# Pairing a Strand and a Helix with a Tryptophan-Centered Surface

## The chemical problem

The target, a CinA family protein from Chloroflexota, offers a mixed surface. Helices present a large tryptophan among other greasy side chains, but acids and bases ring that patch. Beside it runs a strand whose backbone can pair with a binder's own strand. A binder must therefore cover the greasy part, answer the charges and keep its strand in register, all at once.

The binder was a 72-residue minibinder that met this surface with one strand and one helix. Every structure and every outcome described here was computed, not measured, so each effect on binding is a prediction.

Target sequence: MEQVSIENRVAKLLLEKGLTLSISESCTGGLLGHRLTDVAGSSGFFAGGVTAYSYDAKEKVLKIKRRALETYASVSKEIALEMAWAAQTLFASDCALAITGIAGPGGNKPGKPVGLTYIALTTPTNAYWQKHIWQGDRASNKQQSVEAALVFLEAMIK

Starting binder sequence: MAKKKKPKYRIRFESEAFDENGEVVRVPNDEVESSEDDLEKVLRQLQKQSEEFFKLFGFAKVKVKIVEVERL

The two are predicted to dock like this:
């Protein structure tokens, strides 16, 4: 069996099930959207995305309350879930993926090391999340986050 | 100033959150860790934290179901 890229496997599943996908990215900077749109015919499932890099962007574009950002910090399961719900609402998609994390080399805080990444996935009725701590450099951590998000989506919608 | 304490419990739980229209979203595989020794207090804090979280995102009511309590 030939190796099929994760983005092509996810695209096939979404199209077969008639599901649309939106995304919200922070640390990955648009890389998730880039990989999704590498798939020919991605307009059949991909509704769009937001790169919400700053607190202000999360608040103003994604409508995440300032108090939530102050309570949980941007790199948390809570904000990852809110980012996914916000994208799902904004784009009226069936599913949404969100990624927030610390790609490095700096940006760590007490209890939040470099590489810490939360990924959230929403479906029409459920929400899920994962926590990862990647061990690579900045570029590798961003790639690992996108790969993990797509694998997570595949696993949950199978 | 405050140092992160070693966790003493891991709680796996499900949440069902309801908006003003009664629409439901579920988080079926949720998890928290707590450094608190008193399990009854851990569970009360979990309920309160869940209510606060969902209220900030606009849900009016949440039901929490404990799936597993693990002593670490």
């Amino acid at each position: 069996m030939e190796q099929v890229s994760i983005e092509n496997r996810v695209a096939k599943l979404l199209l077969e099930k008639g599901l649309t996908l939106s995304i919200s990215e922070s640390c990955t900077g648009g890389l998730l959207g880039h990989r999704l749109t590498d798939v020919a015919g991605s307009s059949g499932f991909f509704a769009g995305g937001v790169t919400a890099y700053s607190y202000d962007a999360k608040e103003k574009v994604l409508k995440i309350k300032r108090r939530a950002l102050e309570t949980y910090a941007s790199v948390s399961k809570e904000i990852a879930l809110e980012m996914a719900w916000a994208a799902q609402t904004l784009f009226a998609s069936d599913c949404a993926l969100a990624i927030t994390g610390i790609a490095g080399p700096g940006g760590n805080k007490p209890g939040k090391p470099v590489g810490l990444t939360y990924i959230a996935l929403t479906t029409p009725t459920n929400a899920y999340w994962q926590k990862h701590i990647w061990q690579g450099d900045r570029a590798s951590n961003k790639q690992q986050s996108v790969e993990a998000a797509l694998v997570f989506l595949e696993a949950m919608i199978k | 100033m405050a140092k992160k304490k070693k966790p003493k419990y891991r709680i796996r739980f499900e949440s069902e959150a309801f908006d003003e229209n009664g629409e439901v979203v579920r988080v079926p595989n949720d998890e928290v860790e707590s450094s608190e020794d008193d399990l009854e207090k851990v569970l009360r804090q979990l309920q309160k934290q869940s209510e606060e979280f969902f209220k900030l995102f606009g849900f009016a009511k949440v039901k929490v179901k404990i799936v597993e309590v693990e002593r670490l």

At the outset, the binder's F53, F54 and F57 lay on the helical patch around the target's W85. The binder's strand, residues 25 to 31, ran along the target's T125 to W129. This design was the first incumbent.

## The helix over the target's tryptophan

The first variant combined V25F + E31D + F53L + F54L. V25 and F54 both packed on the target's W85, F53 covered its Y72, E78, L81 and W85, and E31 packed on W129 and made a backbone hydrogen bond to K77. Together the four swaps seemed to diminish predicted affinity severely, and the incumbent stayed. The model settled on no reliable pose, so no new contacts could be read. Losing two aromatic rings beside a tryptophan may have contributed, but the swaps cannot be separated here.

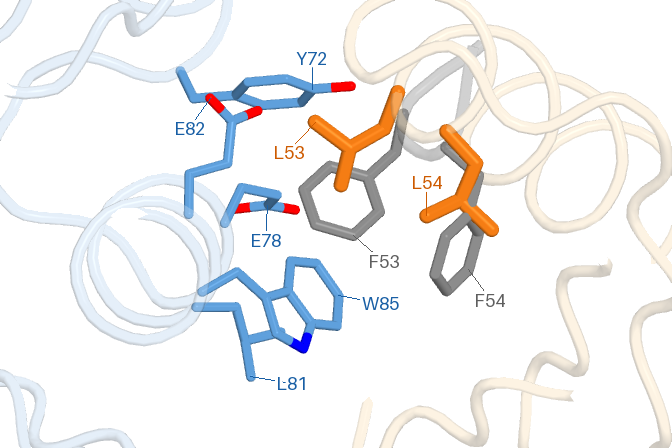
Close-up of F53→L and F54→L laid onto the earlier design's pose, with the old side chains gray, the new ones orange and the target's Y72, E78, L81, E82 and W85 blue. In every panel, a dashed line is a polar contact in that particular model; the text counts only contacts that most of the models share.

The next variant changed one residue, F54→M, where the phenylalanine packed on the target's W85. With F54→M, predicted binding weakened, and the incumbent was kept. Methionine still touched W85, so the contact list alone does not explain the loss; a flexible, non-aromatic chain is probably a poorer partner for a tryptophan.

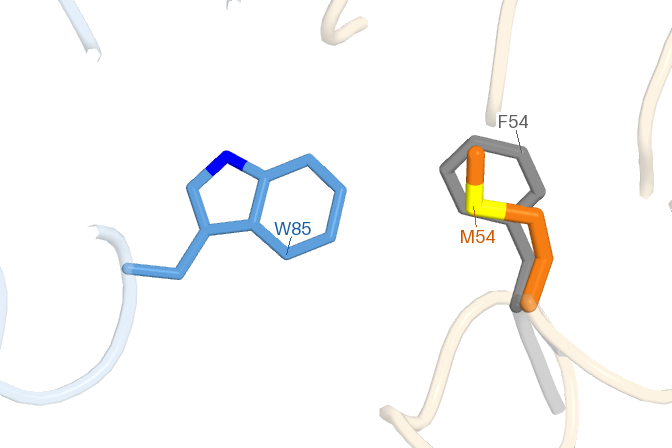
Close-up of F54→M beside the target's W85.

A further variant tested F54→L at the same spot. In this binder, F54→L was predicted to reduce binding, and the incumbent again held. The leucine had no steady contact with the target, and the whole pose shifted. The smaller side chain perhaps could not replace the ring's contact with W85.

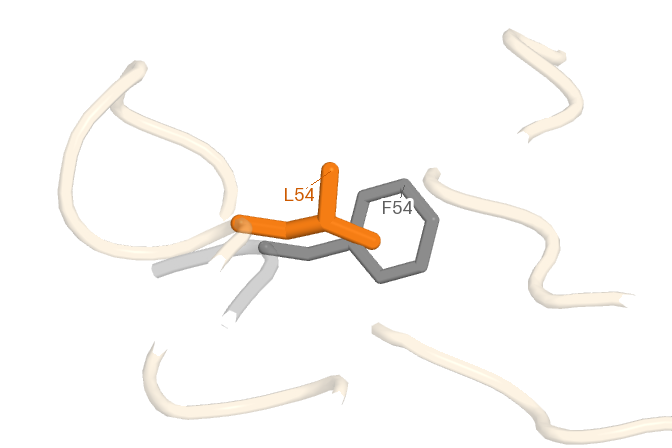
Close-up of F54→L, with the old binder laid onto the new pose and no target residue close enough to be drawn.

## The strand and the helix together

One variant joined V24A + D30P + E52A + F57M. D30 formed a salt bridge with the target's K77 and a hydrogen bond to its W129, while F57 packed on E82 and W85. V24 and E52 made only glancing contact, with T125 and Y72. There was reason to expect that this set made binding much weaker, and it was not carried forward. No dependable pose emerged. Proline cannot supply the negative charge that faced K77, a likely part of the trouble, though the other swaps may share it.

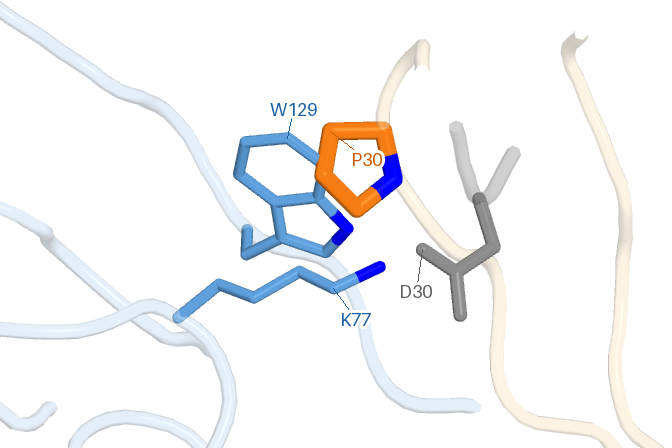
Close-up of D30→P laid onto the earlier design's pose, near the target's K77 and W129.

Another variant paired P28L + N29H on the strand. P28 packed on the target's N126 and Y128, and N29 only grazed Y128 and W129. When introduced into this binder, the pair was predicted to improve binding to the target greatly, and it became the new incumbent. L28 now packed on the target's L81 and A127. H29 packed on N126 and Y128, hydrogen-bonded to N126, and paired backbone to backbone with A127. The binder's V27 took over the backbone pairing with T125 and A127 that R26 had made, and R26 now packed on W85. A greasy leucine near L81 and a polar histidine near N126 make chemical sense, but the two swaps were never tested apart.

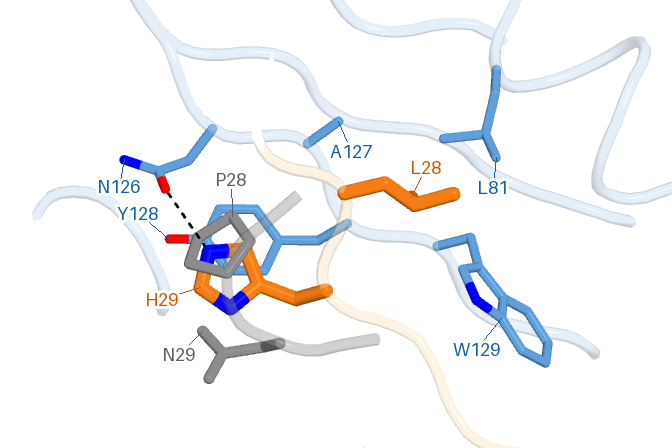
Close-up of P28→L and N29→H, with the old binder laid onto the new pose, near the target's L81, N126, A127, Y128 and W129.

On this new background came R26Q + D30P. R26 packed on the target's W85, and D30 kept its salt bridge with K77 and hydrogen bond to W129. For this pair, the model expected binding to fall sharply, and the incumbent stood. The pose could not be trusted. The lost charge opposite K77 may again have mattered, but R26Q could also be to blame.

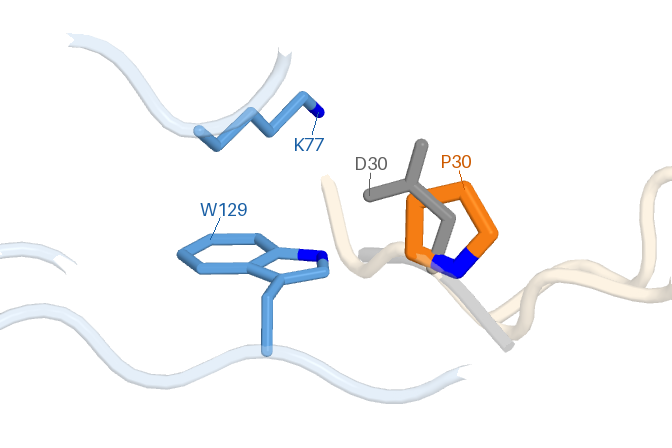
Close-up of D30→P laid onto the earlier design's pose, near the target's K77 and W129.

Next came V24I + R26M + F54D + F57Y. R26 and F54 packed on the target's W85, F57 packed on E82, and V24 had no steady contact. The combination seemed to diminish predicted affinity by a wide margin, and none of it was retained. The modeled complex was too uncertain to interpret. F54D put a charged group where an aromatic ring had met W85, a plausible cause among several.

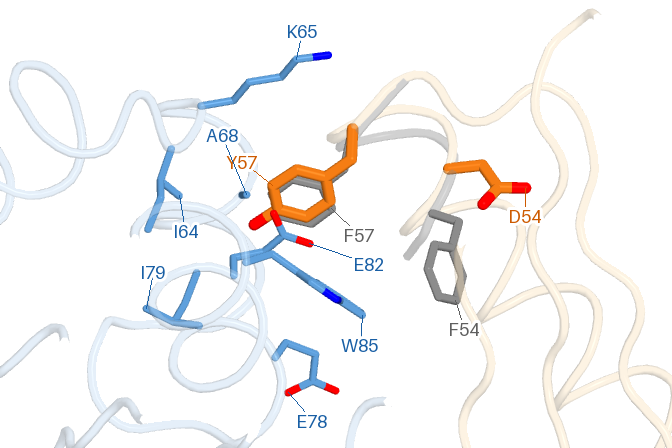
Close-up of F54→D and F57→Y laid onto the earlier design's pose, near the target's I64, K65, A68, E78, I79, E82 and W85.

## Position 57 and the outlying residues

The following variant carried K6R + V25G + F57Q + K61A. F57 packed on the target's E82, V25 brushed P124 and T125, and K6 and K61 touched nothing steadily. With these four swaps, predicted binding held about steady, so the incumbent was unchanged. Q57 packed on both E82 and W85, while G25 only brushed T125. Any gain at one position may have been offset at another; this variant alone could not tell.

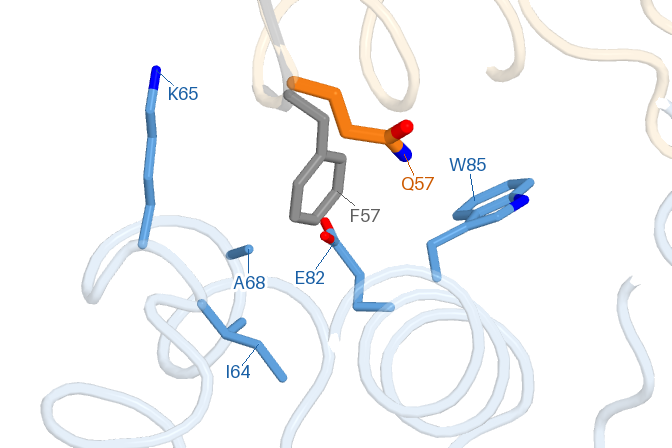
Close-up of F57→Q near the target's I64, K65, A68, E82 and W85.

A variant with N21E + V69I altered two residues that had no steady contact with the target. In this binder, the pair was predicted to leave binding about the same, and the incumbent remained. Neither new residue gained a steady contact, which fits the flat result.

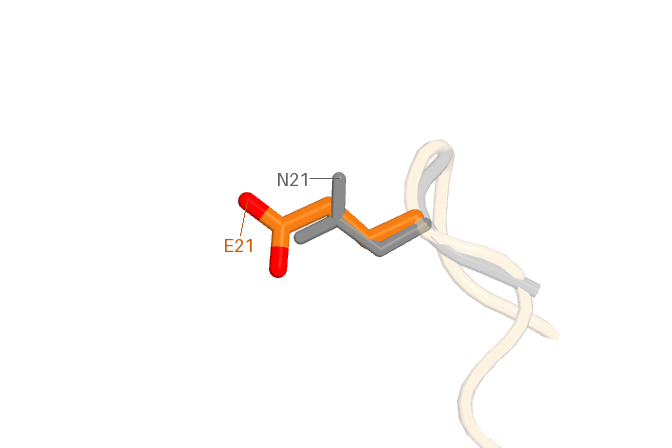
Close-up of N21→E, with no target residue close enough to be drawn.

## The strand along the target's edge

R26→L was then tried alone, replacing the arginine that packed on the target's W85. There was reason to expect that R26→L made binding to the target weaker, and the swap was dropped. L26 packed on N126 instead. The shorter, uncharged chain probably gave up useful cover over W85.

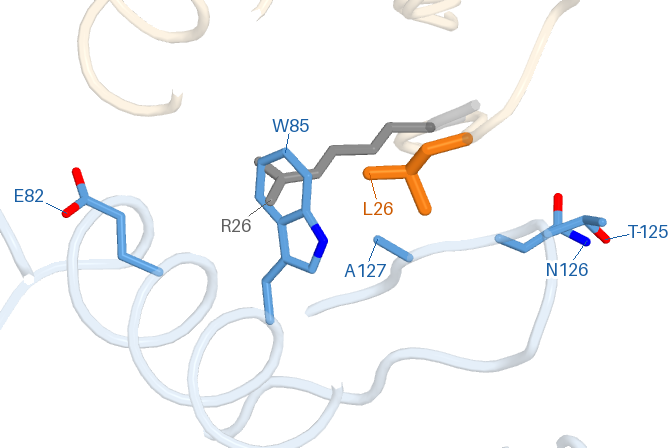
Close-up of R26→L near the target's E82, W85, T125, N126 and A127.

A broader variant made R26E + L28I + D30S + E31R. R26 packed on the target's W85, L28 on L81 and A127; D30 bridged to K77 and hydrogen-bonded to W129, and E31 lightly touched both of those residues. When introduced into this binder, the set was predicted to impair binding badly, and the incumbent was kept. No pose was firm enough to read. D30S and E31R together removed two negative charges near K77 and added a positive one, a likely source of repulsion, though not an isolated one.

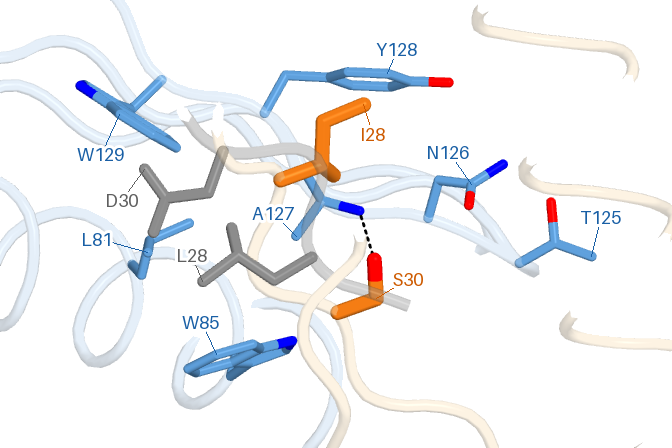
Close-up of L28→I and D30→S near the target's L81, W85, T125, N126, A127, Y128 and W129.

The neighboring pair L28F + H29R came next. L28 packed on the target's L81 and A127, and H29 packed on N126 and Y128, with hydrogen bonds to N126 and to A127's backbone. For this pair, the model expected binding to fall steeply, and L28 and H29 stayed in place. The docked arrangement was lost to confidence. Both new side chains are larger than the old, so crowding is possible, but neither was tested alone.

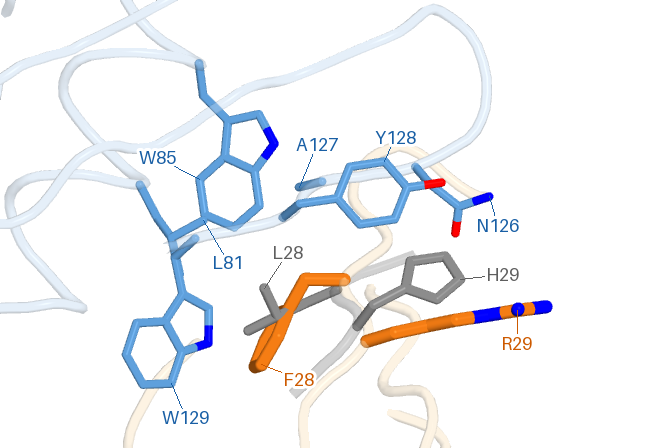
Close-up of L28→F and H29→R near the target's L81, W85, N126, A127, Y128 and W129.

## The helix and strand revisited

F57→Q now appeared by itself, at the position where phenylalanine packed on the target's E82. The swap seemed to enhance predicted affinity, and Q57 entered the incumbent. It packed on both E82 and W85. A polar side chain probably suits the neighborhood of a charged glutamate better than a greasy ring. The earlier four-swap variant, level overall, had therefore probably paid for this gain elsewhere.

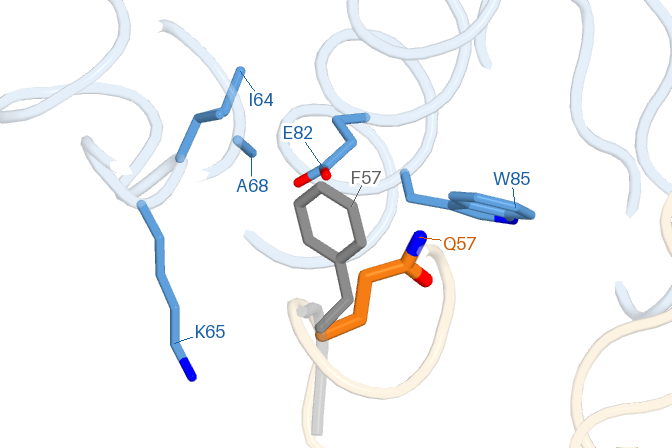
Close-up of F57→Q as a single swap, near the target's I64, K65, A68, E82 and W85.

Another variant coupled V27Y + F53Y. V27 packed on the target's N126 and paired its backbone with T125 and A127; F53 packed on Y72, E78, L81, E82 and W85. With both swaps, predicted binding weakened greatly, and the incumbent stayed. Y53 kept most of its contacts and gained a hydrogen bond to E78's backbone, but lost L81. Y27 kept its backbone bond to A127 but not to T125. These modest changes do not fully explain so large a drop.

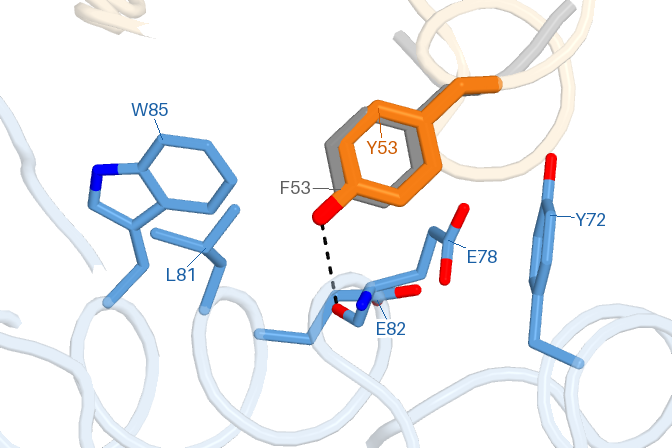
Close-up of F53→Y near the target's Y72, E78, L81, E82 and W85.

D30→Y was tested alone, against the aspartate's salt bridge with the target's K77 and hydrogen bond to W129. In this binder, D30→Y was predicted to reduce binding drastically, and D30 was retained. No trustworthy pose resulted. Tyrosine is bulky and normally uncharged, so it probably could not replace the aspartate's attraction to K77.

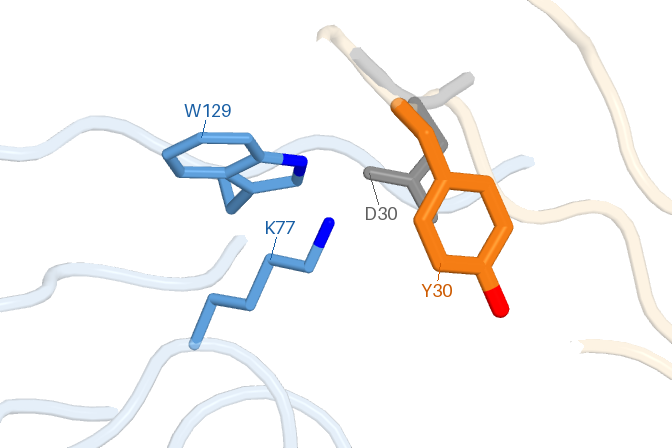
Close-up of D30→Y laid onto the earlier design's pose, near the target's K77 and W129.

F53→P replaced the phenylalanine that packed on the target's Y72, E78, L81, E82 and W85. There was reason to expect that F53→P made binding weaker, and the incumbent held. P53 only skimmed Y72, E78 and E82. Proline is smaller, lacks an aromatic ring and tends to disrupt helices, any of which could account for the loss.

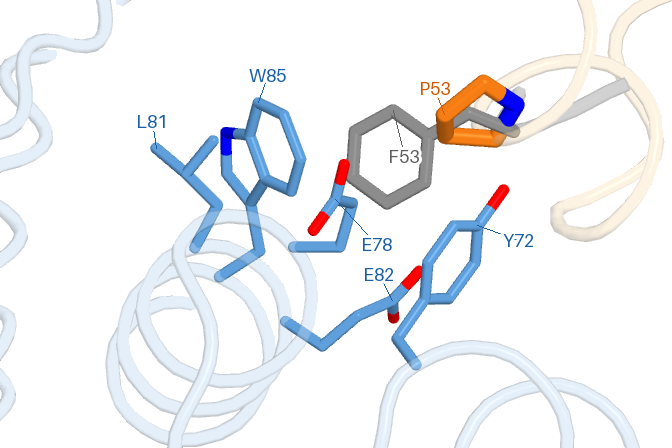
Close-up of F53→P near the target's Y72, E78, L81, E82 and W85.

## The helix beside the target's Y72

One more variant combined Q49D + E52L + K55G + L56F. L56 packed on the target's R67, A68 and Y72 and made a backbone hydrogen bond to K65; E52 brushed Y72, and Q49 and K55 had no steady contact. When introduced into this binder, the set was predicted to improve binding to the target, and all four swaps were adopted. F56 kept the earlier contacts and added T71. L52 lightly touched T71 and Y72, D49 brushed Y72, and G55 brushed K65. The larger aromatic at 56 may have helped, but no swap was isolated.

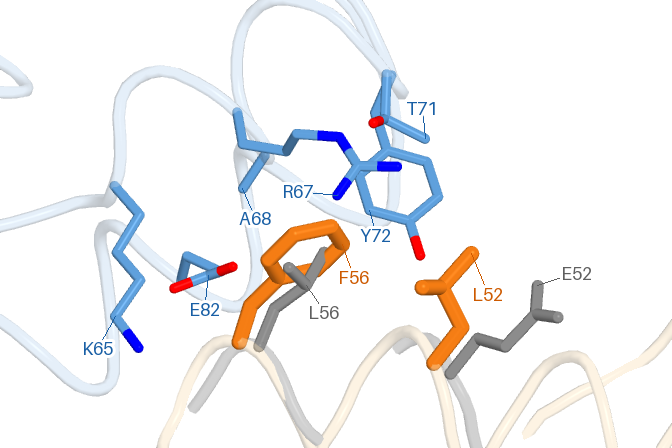
Close-up of E52→L and L56→F near the target's K65, R67, A68, T71, Y72 and E82.

This was the best design overall, predicted to bind far better than the start. It carried P28L + N29H + F57Q + Q49D + E52L + K55G + L56F.

Final binder sequence: MAKKKKPKYRIRFESEAFDENGEVVRVLHDEVESSEDDLEKVLRQLQKDSELFFGFQGFAKVKVKIVEVERL

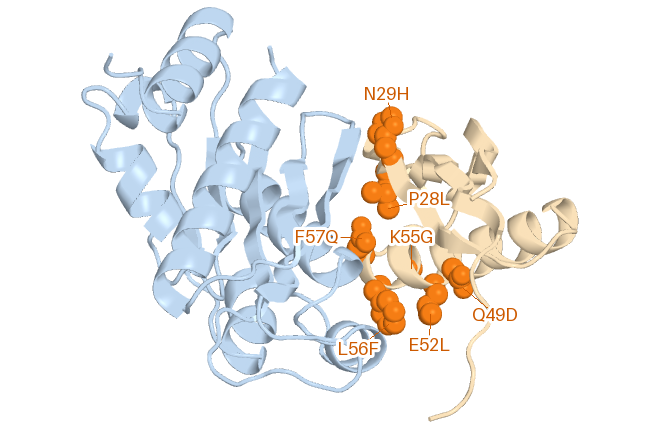
The whole final complex, with the target pale blue, the binder pale orange and the side chains that differ from the start shown as orange spheres.

## What this target wants from a binder

The predictions favor aromatic side chains at binder positions 53 and 54, over the target's W85 and its neighbors. At 54, methionine and leucine each lost ground alone; at 53, proline did. Phenylalanine at 56 is promising near Y72, but arrived with three other swaps. Position 57 favors polar glutamine beside E82 and W85 over phenylalanine.

On the strand, position 30 calls for an acid facing K77: tyrosine failed alone, and proline and serine failed in company. Arginine at 26 is favored over leucine for covering W85. Leucine at 28 and histidine at 29 work well as a pair, though their shares are unknown. Position 27 contributes backbone pairing, and its side chain remains poorly tested.

What the predictions advise against is removing the charge at 30, trimming the ring at 54 or putting proline at 53. Residues far from the target, such as 21 and 69, offered little to gain.